Student: How can one binder satisfy a site that mixes greasy patches with both acidic and basic side chains? The target is a HAD family phosphatase from Candidatus Borkfalkia.

Target sequence: MKGAIFDLDGTLIDSMGLWLDIDREFFAKRNMSVPADYQRSIAHLGFKECAAFTVGQYLPNEKEEDVIAEWREMSLERYAAKDSARYMKPYAAEYLRSLKACGVRLCVATASHPELYEPILRNNGLFSLFDGFTTVDEVRKNKSFPDIFLKSAEKLGLAPADCVVYEDSFVALCSAKSANMRTVAVYDESAAGMVEELKRISDEFIYSFADLL

Starting 74-residue minibinder: SDDDDDDDDDDEEFFSAIRGRGPRLPKEDFEEALENVEEKLEKAEDDDDDDDDDRIDDLREIIELLEEILEAMK

This is the structural model for those sequences.
Amino acid sequence: MKGAIFDLDGTLIDSMGLWLDIDREFFAKRNMSVPADYQRSIAHLGFKECAAFTVGQYLPNEKEEDVIAEWREMSLERYAAKDSARYMKPYAAEYLRSLKACGVRLCVATASHPELYEPILRNNGLFSLFDGFTTVDEVRKNKSFPDIFLKSAEKLGLAPADCVVYEDSFVALCSAKSANMRTVAVYDESAAGMVEELKRISDEFIYSFADLL
Amino acid sequence: SDDDDDDDDDDEEFFSAIRGRGPRLPKEDFEEALENVEEKLEKAEDDDDDDDDDRIDDLREIIELLEEILEAMK
């Protein structure tokens, strides 16, 4: 392995844990507990549909646009927080440093935005480890296409076959594999029902980066 | 309301970047991935290159898995 290409949310960053904390705070500000089935009710909804559901079910006197703006502010705050280390996946930082110590070149391939991911990577001392950053916005294709991973390999100056892609998304792993790249599936709770499929499609599956140390 | 449309586009780009608040297993992403891999398989089969046999096997396995998942979503 000469290059390693990492997804962020769900792979290096526990973004589901972050959003569970946001939901807890959001409802607590309104003197409410998070509804028991809330996470299941919104799991298949798009972001705006989630706001419409939340307002319609629980917050009839609020506007969807105000809820959306509040969620945006809360997410930016938590990603930038000095204690954002609590949202790093276990042993992710140690693994990244171990690869770098072995001379492996590192790139990020993310659907996230620099406004979100730069603060959390900088606050955890990880930003300078990466030789490149590629976003979905940059390639103008989501991860059902391999373009972001191929662009990441290009930024590292490496052939796709010399790179390993780390991802939690079944679709993204399919795309990387279809482009002749090695794949490591990283467990995230958002794909808890797909572990066997992730194992079948990937060269390796891990529950934790500790498995690779 | 054209200004509202422009604001909506900016919000959608930001919110598409917010992981953890969106469809966890959106069917259309699996459908799109299936179409993309099917196109790659067709091109690989037309090429008749011996180095492509392992690639063709990989592409077929991906298609099989995507079809199984999409069938389970019905």
């Amino acid at each position: 392995m000469k290059g390693a290409i990492f997804d962020l949310d769900g792979t290096l960053i526990d973004s589901m844990g972050l959003w569970l904390d946001i939901d807890r705070e959001f409802f607590a500000k309104r003197n409410m507990s998070v509804p028991a089935d809330y996470q299941r009710s919104i799991a298949h909804l798009g972001f705006k549909e989630c706001a419409a559901f939340t307002v319609g079910q629980y917050l009839p006197n609020e506007k969807e646009e105000d809820v959306i703006a509040e969620w945006r502010e809360m997410s930016l705050e938590r990603y930038a927080a000095k204690d954002s280390a609590r949202y790093m996946k276990p042993y992710a930082a140690e693994y990244l440093r171990s690869l770098k110590a072995c001379g492996v070149r590192l790139c990020v391939a993310t659907a996230s935005h620099p406004e979100l991911y730069e603060p959390i990577l900088r606050n955890n001392g990880l930003f300078s480890l990466f030789d490149g950053f590629t976003t979905v916005d940059e390639v103008r294709k989501n991860k059902s296409f391999p373009d972001i991973f191929l662009k990441s390999a290009e930024k590292l100056g490496l052939a796709p076959a010399d790179c390993v892609v780390y991802e939690d998304s079944f679709v993204a792993l399919c795309s990387a594999k279809s482009a002749n790249m090695r794949t490591v599936a990283v467990y995230d709770e958002s794909a808890a029902g797909m572990v066997e499929e992730l194992k079948r499609i990937s060269d390796e599956f891990i529950y934790s980066f500790a498995d690779l140390l | 309301s054209d200004d509202d449309d422009d604001d909506d586009d900016d919000d959608e780009e930001f919110f598409s970047a917010i992981r953890g608040r969106g469809p966890r297993l959106p069917k259309e992403d699996f459908e799109e991935a299936l179409e993309n891999v099917e196109e790659k398989l067709e091109k690989a089969e037309d090429d008749d290159d011996d180095d492509d046999d392992d690639r063709i096997d990989d592409l077929r396995e991906i298609i099989e898995l995507l079809e199984e998942i999409l069938e389970a979503m019905k």

Tutor: It must cover nonpolar surface while leaving charged groups a partner or access to water. All the structures and binding outcomes here are computed predictions, not measurements. Each variant is compared with the incumbent, the best design so far.

Student: In binder helix 1, Phe14 touches target Arg72, Leu76 and Leu116, and Phe15 touches target Phe47, Ile68 and Arg72. Is F14K/F15L an upgrade or a downgrade?

Tutor: A predicted downgrade. Lys14 meets target His113 and forms a salt bridge with Asp137, while Leu15 keeps only Arg72. The charge pair apparently cannot repay the lost packing.

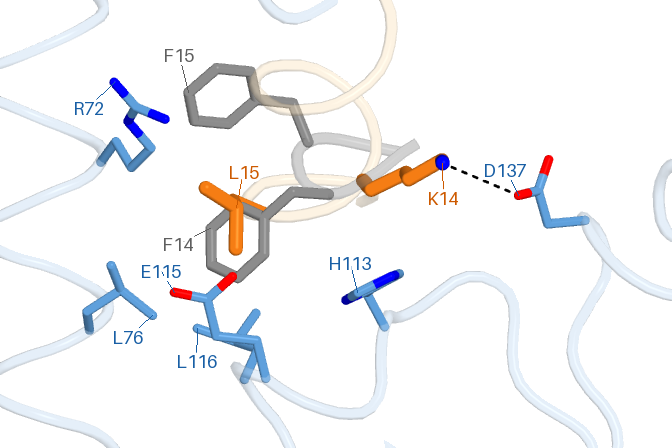
F14K/F15L near target Arg72, His113 and Asp137, with old side chains gray, new ones orange and target residues blue. Here and below, any dashes link polar atoms that lie close in one sampled model; the text counts only contacts that most of the models share.

Student: At the same two positions, does F14L/F15Y bind more tightly than the incumbent?

Tutor: No, predicted binding is weaker. Tyr15 hydrogen-bonds to target Ser75, but the binder shifts, and its loop loses contacts with target Trp19 and Asp168, perhaps outweighing that gain.

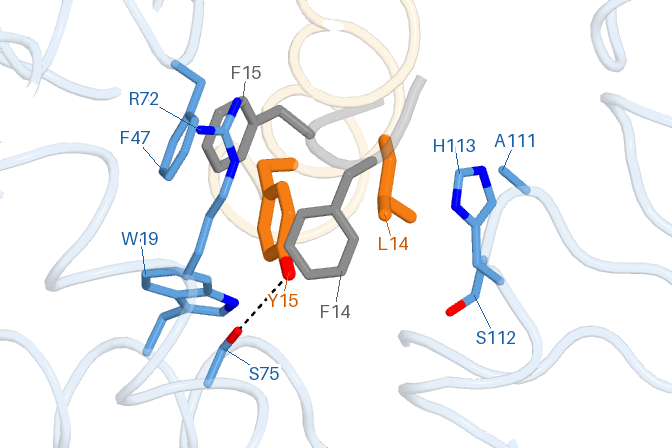
F14L/F15Y near target Trp19, Phe47, Ser75 and His113.

Student: Binder loop residue Pro23 rests on target Leu45 and Gly46, and Leu66, in helix 3, on target Phe170 and Cys174. Is P23Y/L66N stronger or weaker?

Tutor: Far weaker, as modelled. Tyr23 reaches target Met16 instead, Asn66 only grazes the old partners, and binder Arg19 loses its salt bridge to target Asp168. A polar amide probably suits that greasy patch poorly, though either mutation could be responsible.

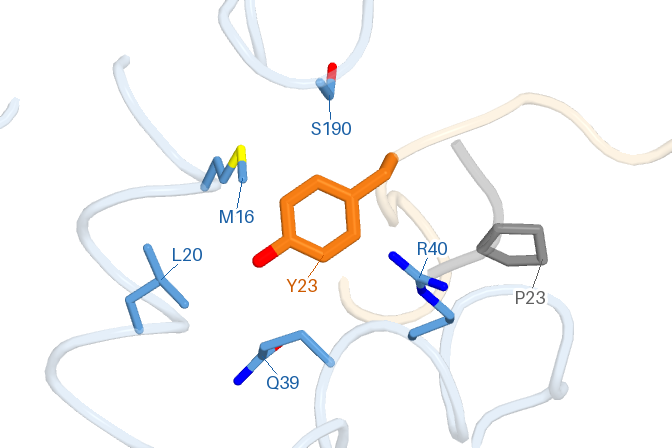
P23Y near target Met16, Leu20 and Ser190.

Student: Glu32, in binder helix 2, hydrogen-bonds to target Asn142 and Ser144, and Asp58, in helix 3, touches target Lys177. How does E32Q/D58E change binding?

Tutor: It boosts predicted binding and becomes the incumbent. Gln32 loses those hydrogen bonds but stays against target Ser144 and Phe145, while binder Arg55 gains target Asn180. The longer Glu58 may reach the lysine's charge more easily, but neither mutation is tested alone.

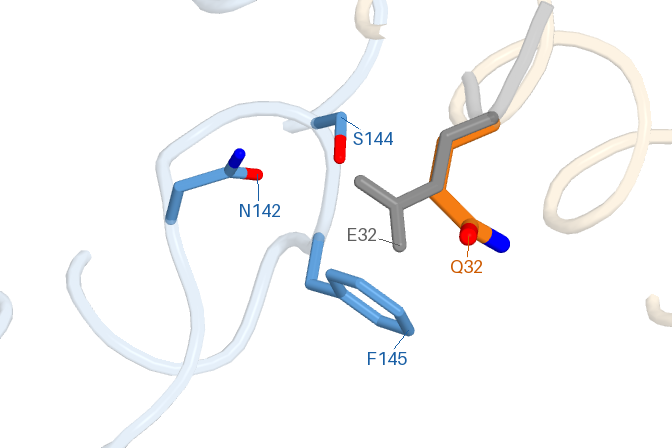
E32Q beside target Asn142, Ser144 and Phe145.

Student: Binder loop residue Arg21 lies against target Trp19, Phe47 and Cys50 and pairs with Asp23. Ile69, in helix 3, touches target Phe170 and Glu197. Is R21V/I69W likely to gain or lose affinity?

Tutor: It is expected to lose affinity. Val21 hardly reaches the target, and Trp69 trades target Phe170 for Met194. Losing arginine's combination of aromatic packing and charge pairing is a plausible cause.

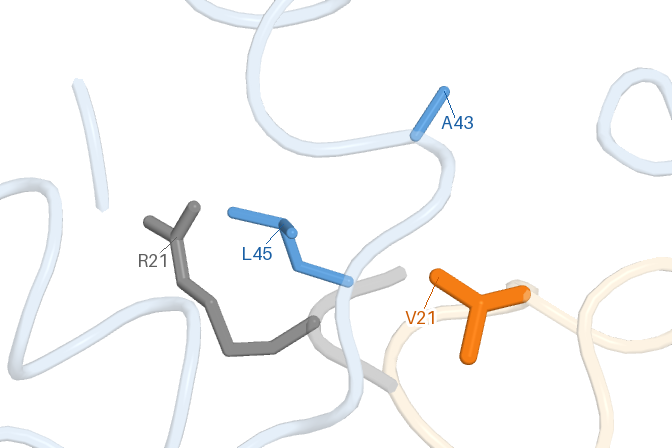
R21V near target Ala43 and Leu45.

Student: Ile18, in the binder loop, touches target Trp19, and Leu65, in helix 3, touches target Phe170, Arg200 and Ile201. Is I18L/L65H an upgrade or a downgrade?

Tutor: Neither; a predicted sideways move, so it is not kept. Leu18 adds target Leu116, while His65 gives up Phe170 and binder Glu68 loses its salt bridge to Arg200. Gains and losses may cancel.

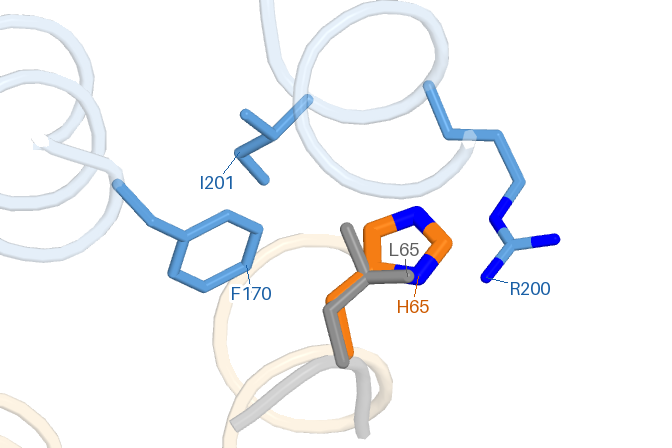
L65H beside target Phe170, Arg200 and Ile201.

Student: Glu13, in binder helix 1, sits near the like-charged target Asp137, and Lys40, in helix 2, touches target Ser178. Does E13L/K40R bind more tightly?

Tutor: No, computed binding is essentially unchanged. Leu13 makes no lasting contact, and Arg40 adds target Ala179. The repulsion seems to cost little.

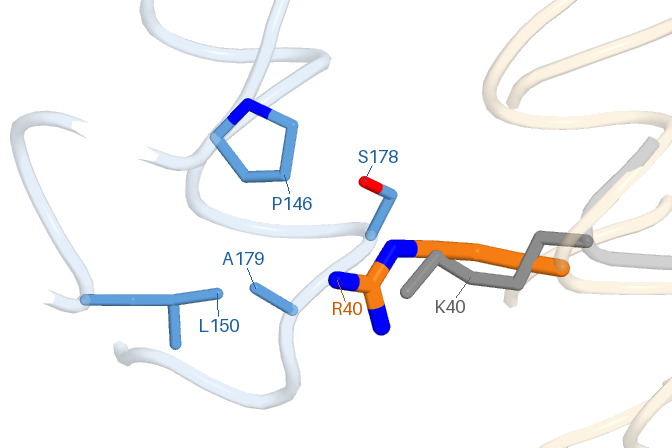
K40R near target Ser178 and Ala179.

Student: D3E/E13I also removes that like charge, and changes binder Asp3, which has no stable target contact. Stronger or weaker?

Tutor: About equal in the prediction. Glu3 stays unengaged and Ile13 only brushes target His113 and Asp137, suggesting that neither position contributes much.

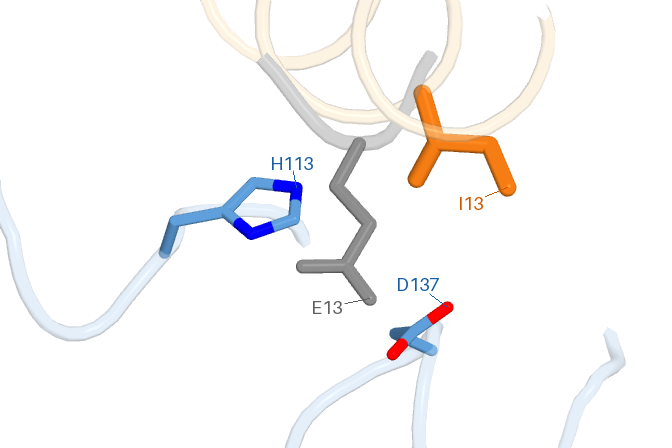
E13I near target His113 and Asp137.

Student: Asn36, in binder helix 2, touches target Phe145 and hydrogen-bonds to the Ser144 backbone. What does R21F/N36V do, given that it also replaces the arginine paired with target Asp23?

Tutor: It erodes predicted binding. Phe21 finds no steady partner, and Val36 keeps Phe145 but lacks the hydrogen bond. A ring apparently cannot stand in for arginine here, although the lost amide may matter too.

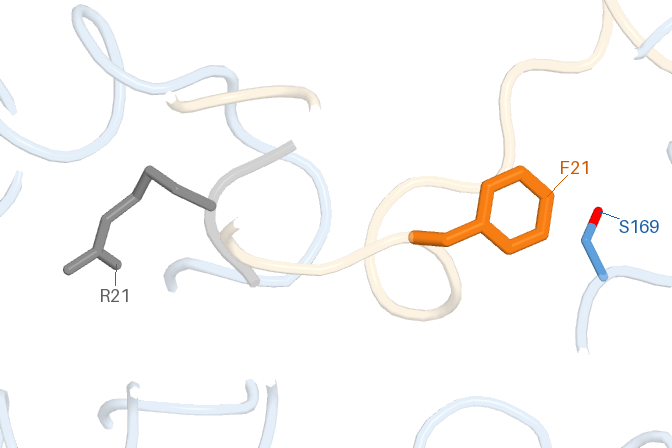
R21F with target Ser169.

Student: E13P/F14V replaces binder Glu13, near target Asp137, and binder Phe14, which rests on target Arg72, Leu76 and Leu116. Should it gain or lose affinity?

Tutor: Likely neither; predicted affinity holds, and the variant is not kept. Pro13 has no lasting partner and Val14 touches only target His113, suggesting that the ring at 14 is dispensable.

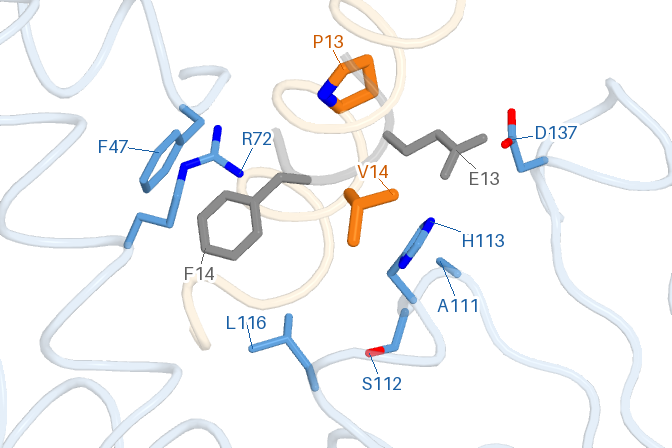
E13P/F14V near target Arg72, His113 and Asp137.

Student: Ala33, in binder helix 2, touches target Ser144. Arg55, in helix 3, hydrogen-bonds to the backbone of target Lys177 and Ser178. Is A33K/R55G an upgrade or a downgrade?

Tutor: A large predicted downgrade. No reliable binding arrangement emerges, so the new contacts are unknown. Lysine might crowd a tight spot, while glycine removes the bonding side chain and could loosen the helix.

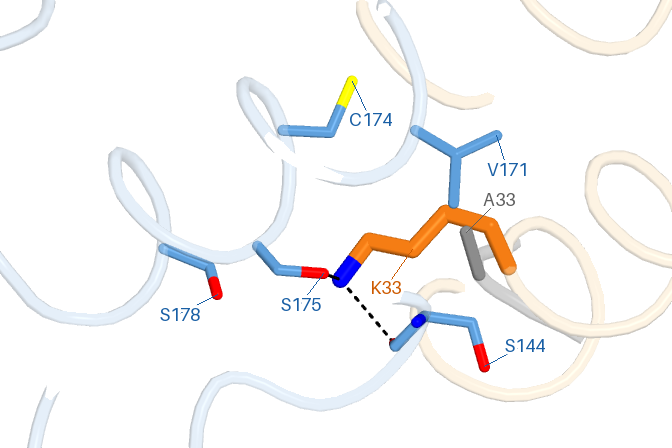
A33K with target Ser144, Val171 and Ser175.

Student: Binder Pro23 now touches target His44, Leu45 and Gly46, and binder Ile69 still meets target Phe170 and Glu197. Does P23Q/I69V bind more tightly than the incumbent?

Tutor: Yes, it is predicted to bind more tightly and becomes the new incumbent. Gln23 makes a backbone-to-backbone hydrogen bond with target Ala43, possibly helped by having the backbone NH that proline lacks. Val69 keeps Phe170 and trades Glu197 for the greasier target Met194. Either change could help.

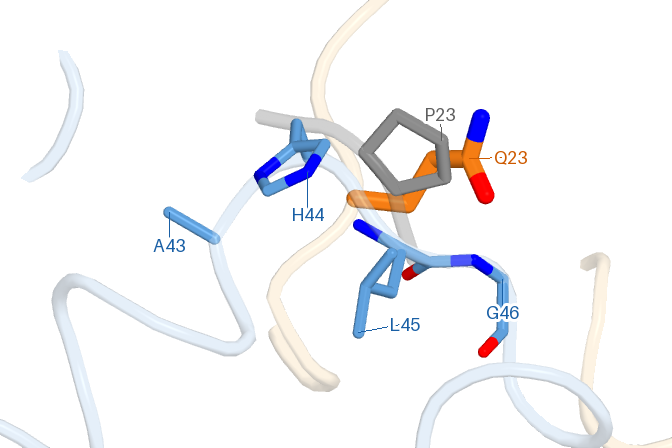
P23Q beside target Ala43, His44, Leu45 and Gly46.

Student: Binder Asp5 has no lasting contact, while Phe14 now touches target Arg72, His113 and Leu116. Is D5W/F14M stronger or weaker?

Tutor: Neither; modelled binding is about equal, and the incumbent stays. Trp5 finds no partner, and Met14 lies against target Ser112, His113 and Leu116, so a flexible nonpolar chain seems adequate.

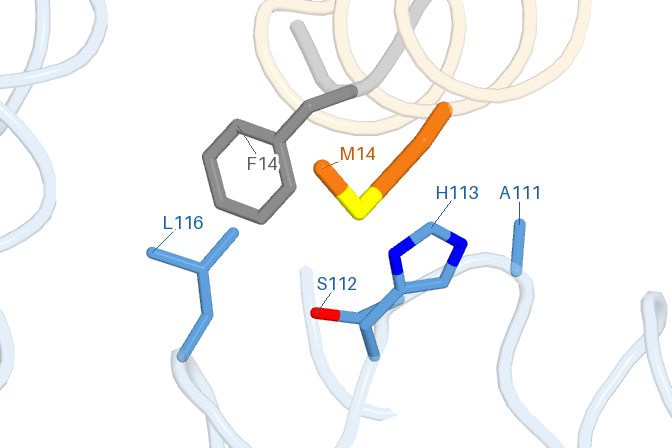
F14M beside target Ser112, His113 and Leu116.

Student: D5W/F15I changes the idle binder Asp5 along with Phe15, which touches target Phe47 and Arg72. What does it do to binding?

Tutor: It leaves predicted binding as is. Ile15 keeps Phe47 and swaps Arg72 for target Lys48 and Ile68, probably preserving enough packing.

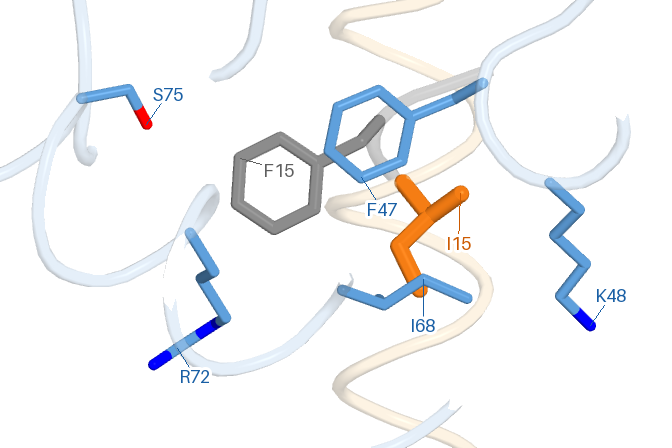
F15I near target Phe47, Lys48 and Ile68.

Student: Binder Ile18 touches target Trp19 and Leu116, and Val69 touches target Phe170 and Met194. Is I18P/V69I likely to gain or lose affinity?

Tutor: A loss is predicted. Pro18 leaves both partners, binder Arg21 also loses Trp19, and Ile69 returns from Met194 to target Glu197. Proline may distort the loop, though the reversal at position 69 could contribute.

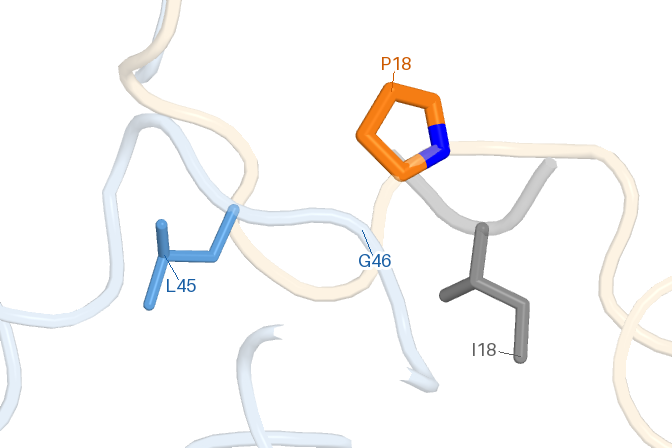
I18P near target Leu45 and Gly46.

Student: Phe30, in binder helix 2, touches target Phe170 and Val171, and Glu68, in helix 3, pairs with target Arg200. Is F30W/E68Q an upgrade or a downgrade?

Tutor: A downgrade, as computed. Trp30 adds target Met194, but Gln68 reduces the salt bridge to a hydrogen bond. The extra bulk may not compensate for the missing charge.

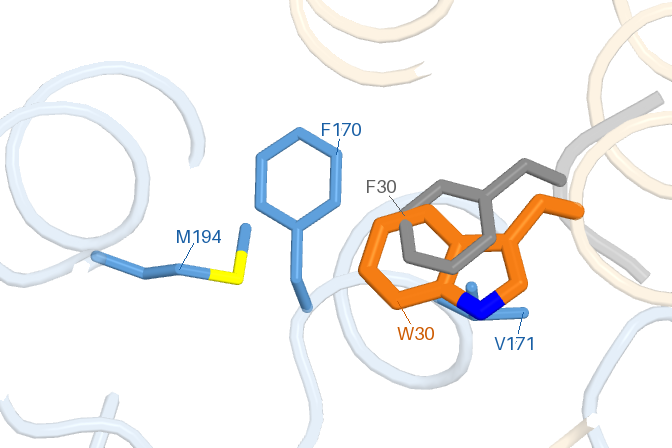
F30W beside target Phe170, Val171 and Met194.

Student: Binder Gln23 bonds to the backbone of target Ala43, and Ala33 touches target Ser144. Does Q23W/A33T bind more tightly?

Tutor: No, predicted binding is essentially unchanged. Trp23 exchanges that bond for contact with target Ser190, while Thr33 gains a hydrogen bond to Ser144, perhaps an even trade.

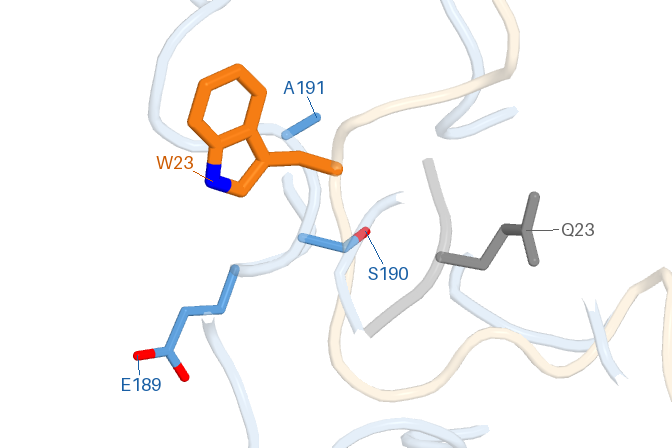
Q23W near target Glu189, Ser190 and Ala191.

Student: Which design is best overall?

Tutor: The one carrying P23Q/E32Q/D58E/I69V, which is predicted to bind better than the start and has a confidently modelled interface.

Final sequence: SDDDDDDDDDDEEFFSAIRGRGQRLPKEDFEQALENVEEKLEKAEDDDDDDDDDRIDELREIIELLEEVLEAMK

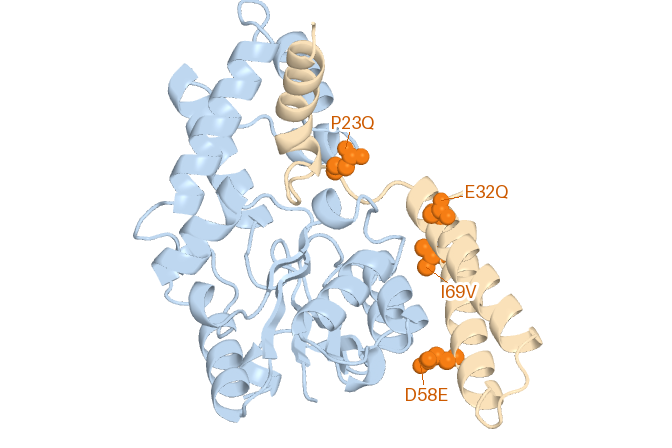
The final complex, with the target pale blue, the binder pale orange and the mutated side chains as orange spheres.

Student: What does this target want from a binder?

Tutor: The predictions favor a loop with an aliphatic residue at 18, Arg19 and Arg21 facing target Asp168 and Asp23, and a backbone at 23 able to bond with target Ala43. Binder Phe30, Leu66 and Val69 supply nonpolar cover around target Phe170, flanked by Glu58 and Glu68 for target Lys177 and Arg200. Near target Ser144, the favored binder has amides at 32 and 36 and a small residue at 33. Positions 14 and 15 each accept some other nonpolar side chains.

The predictions discourage replacing both of those phenylalanines together, removing Arg21 or Glu68, or introducing Pro18, Asn66, or Lys33 with Gly55. Because the mutations come in pairs, each single-position preference remains an inference.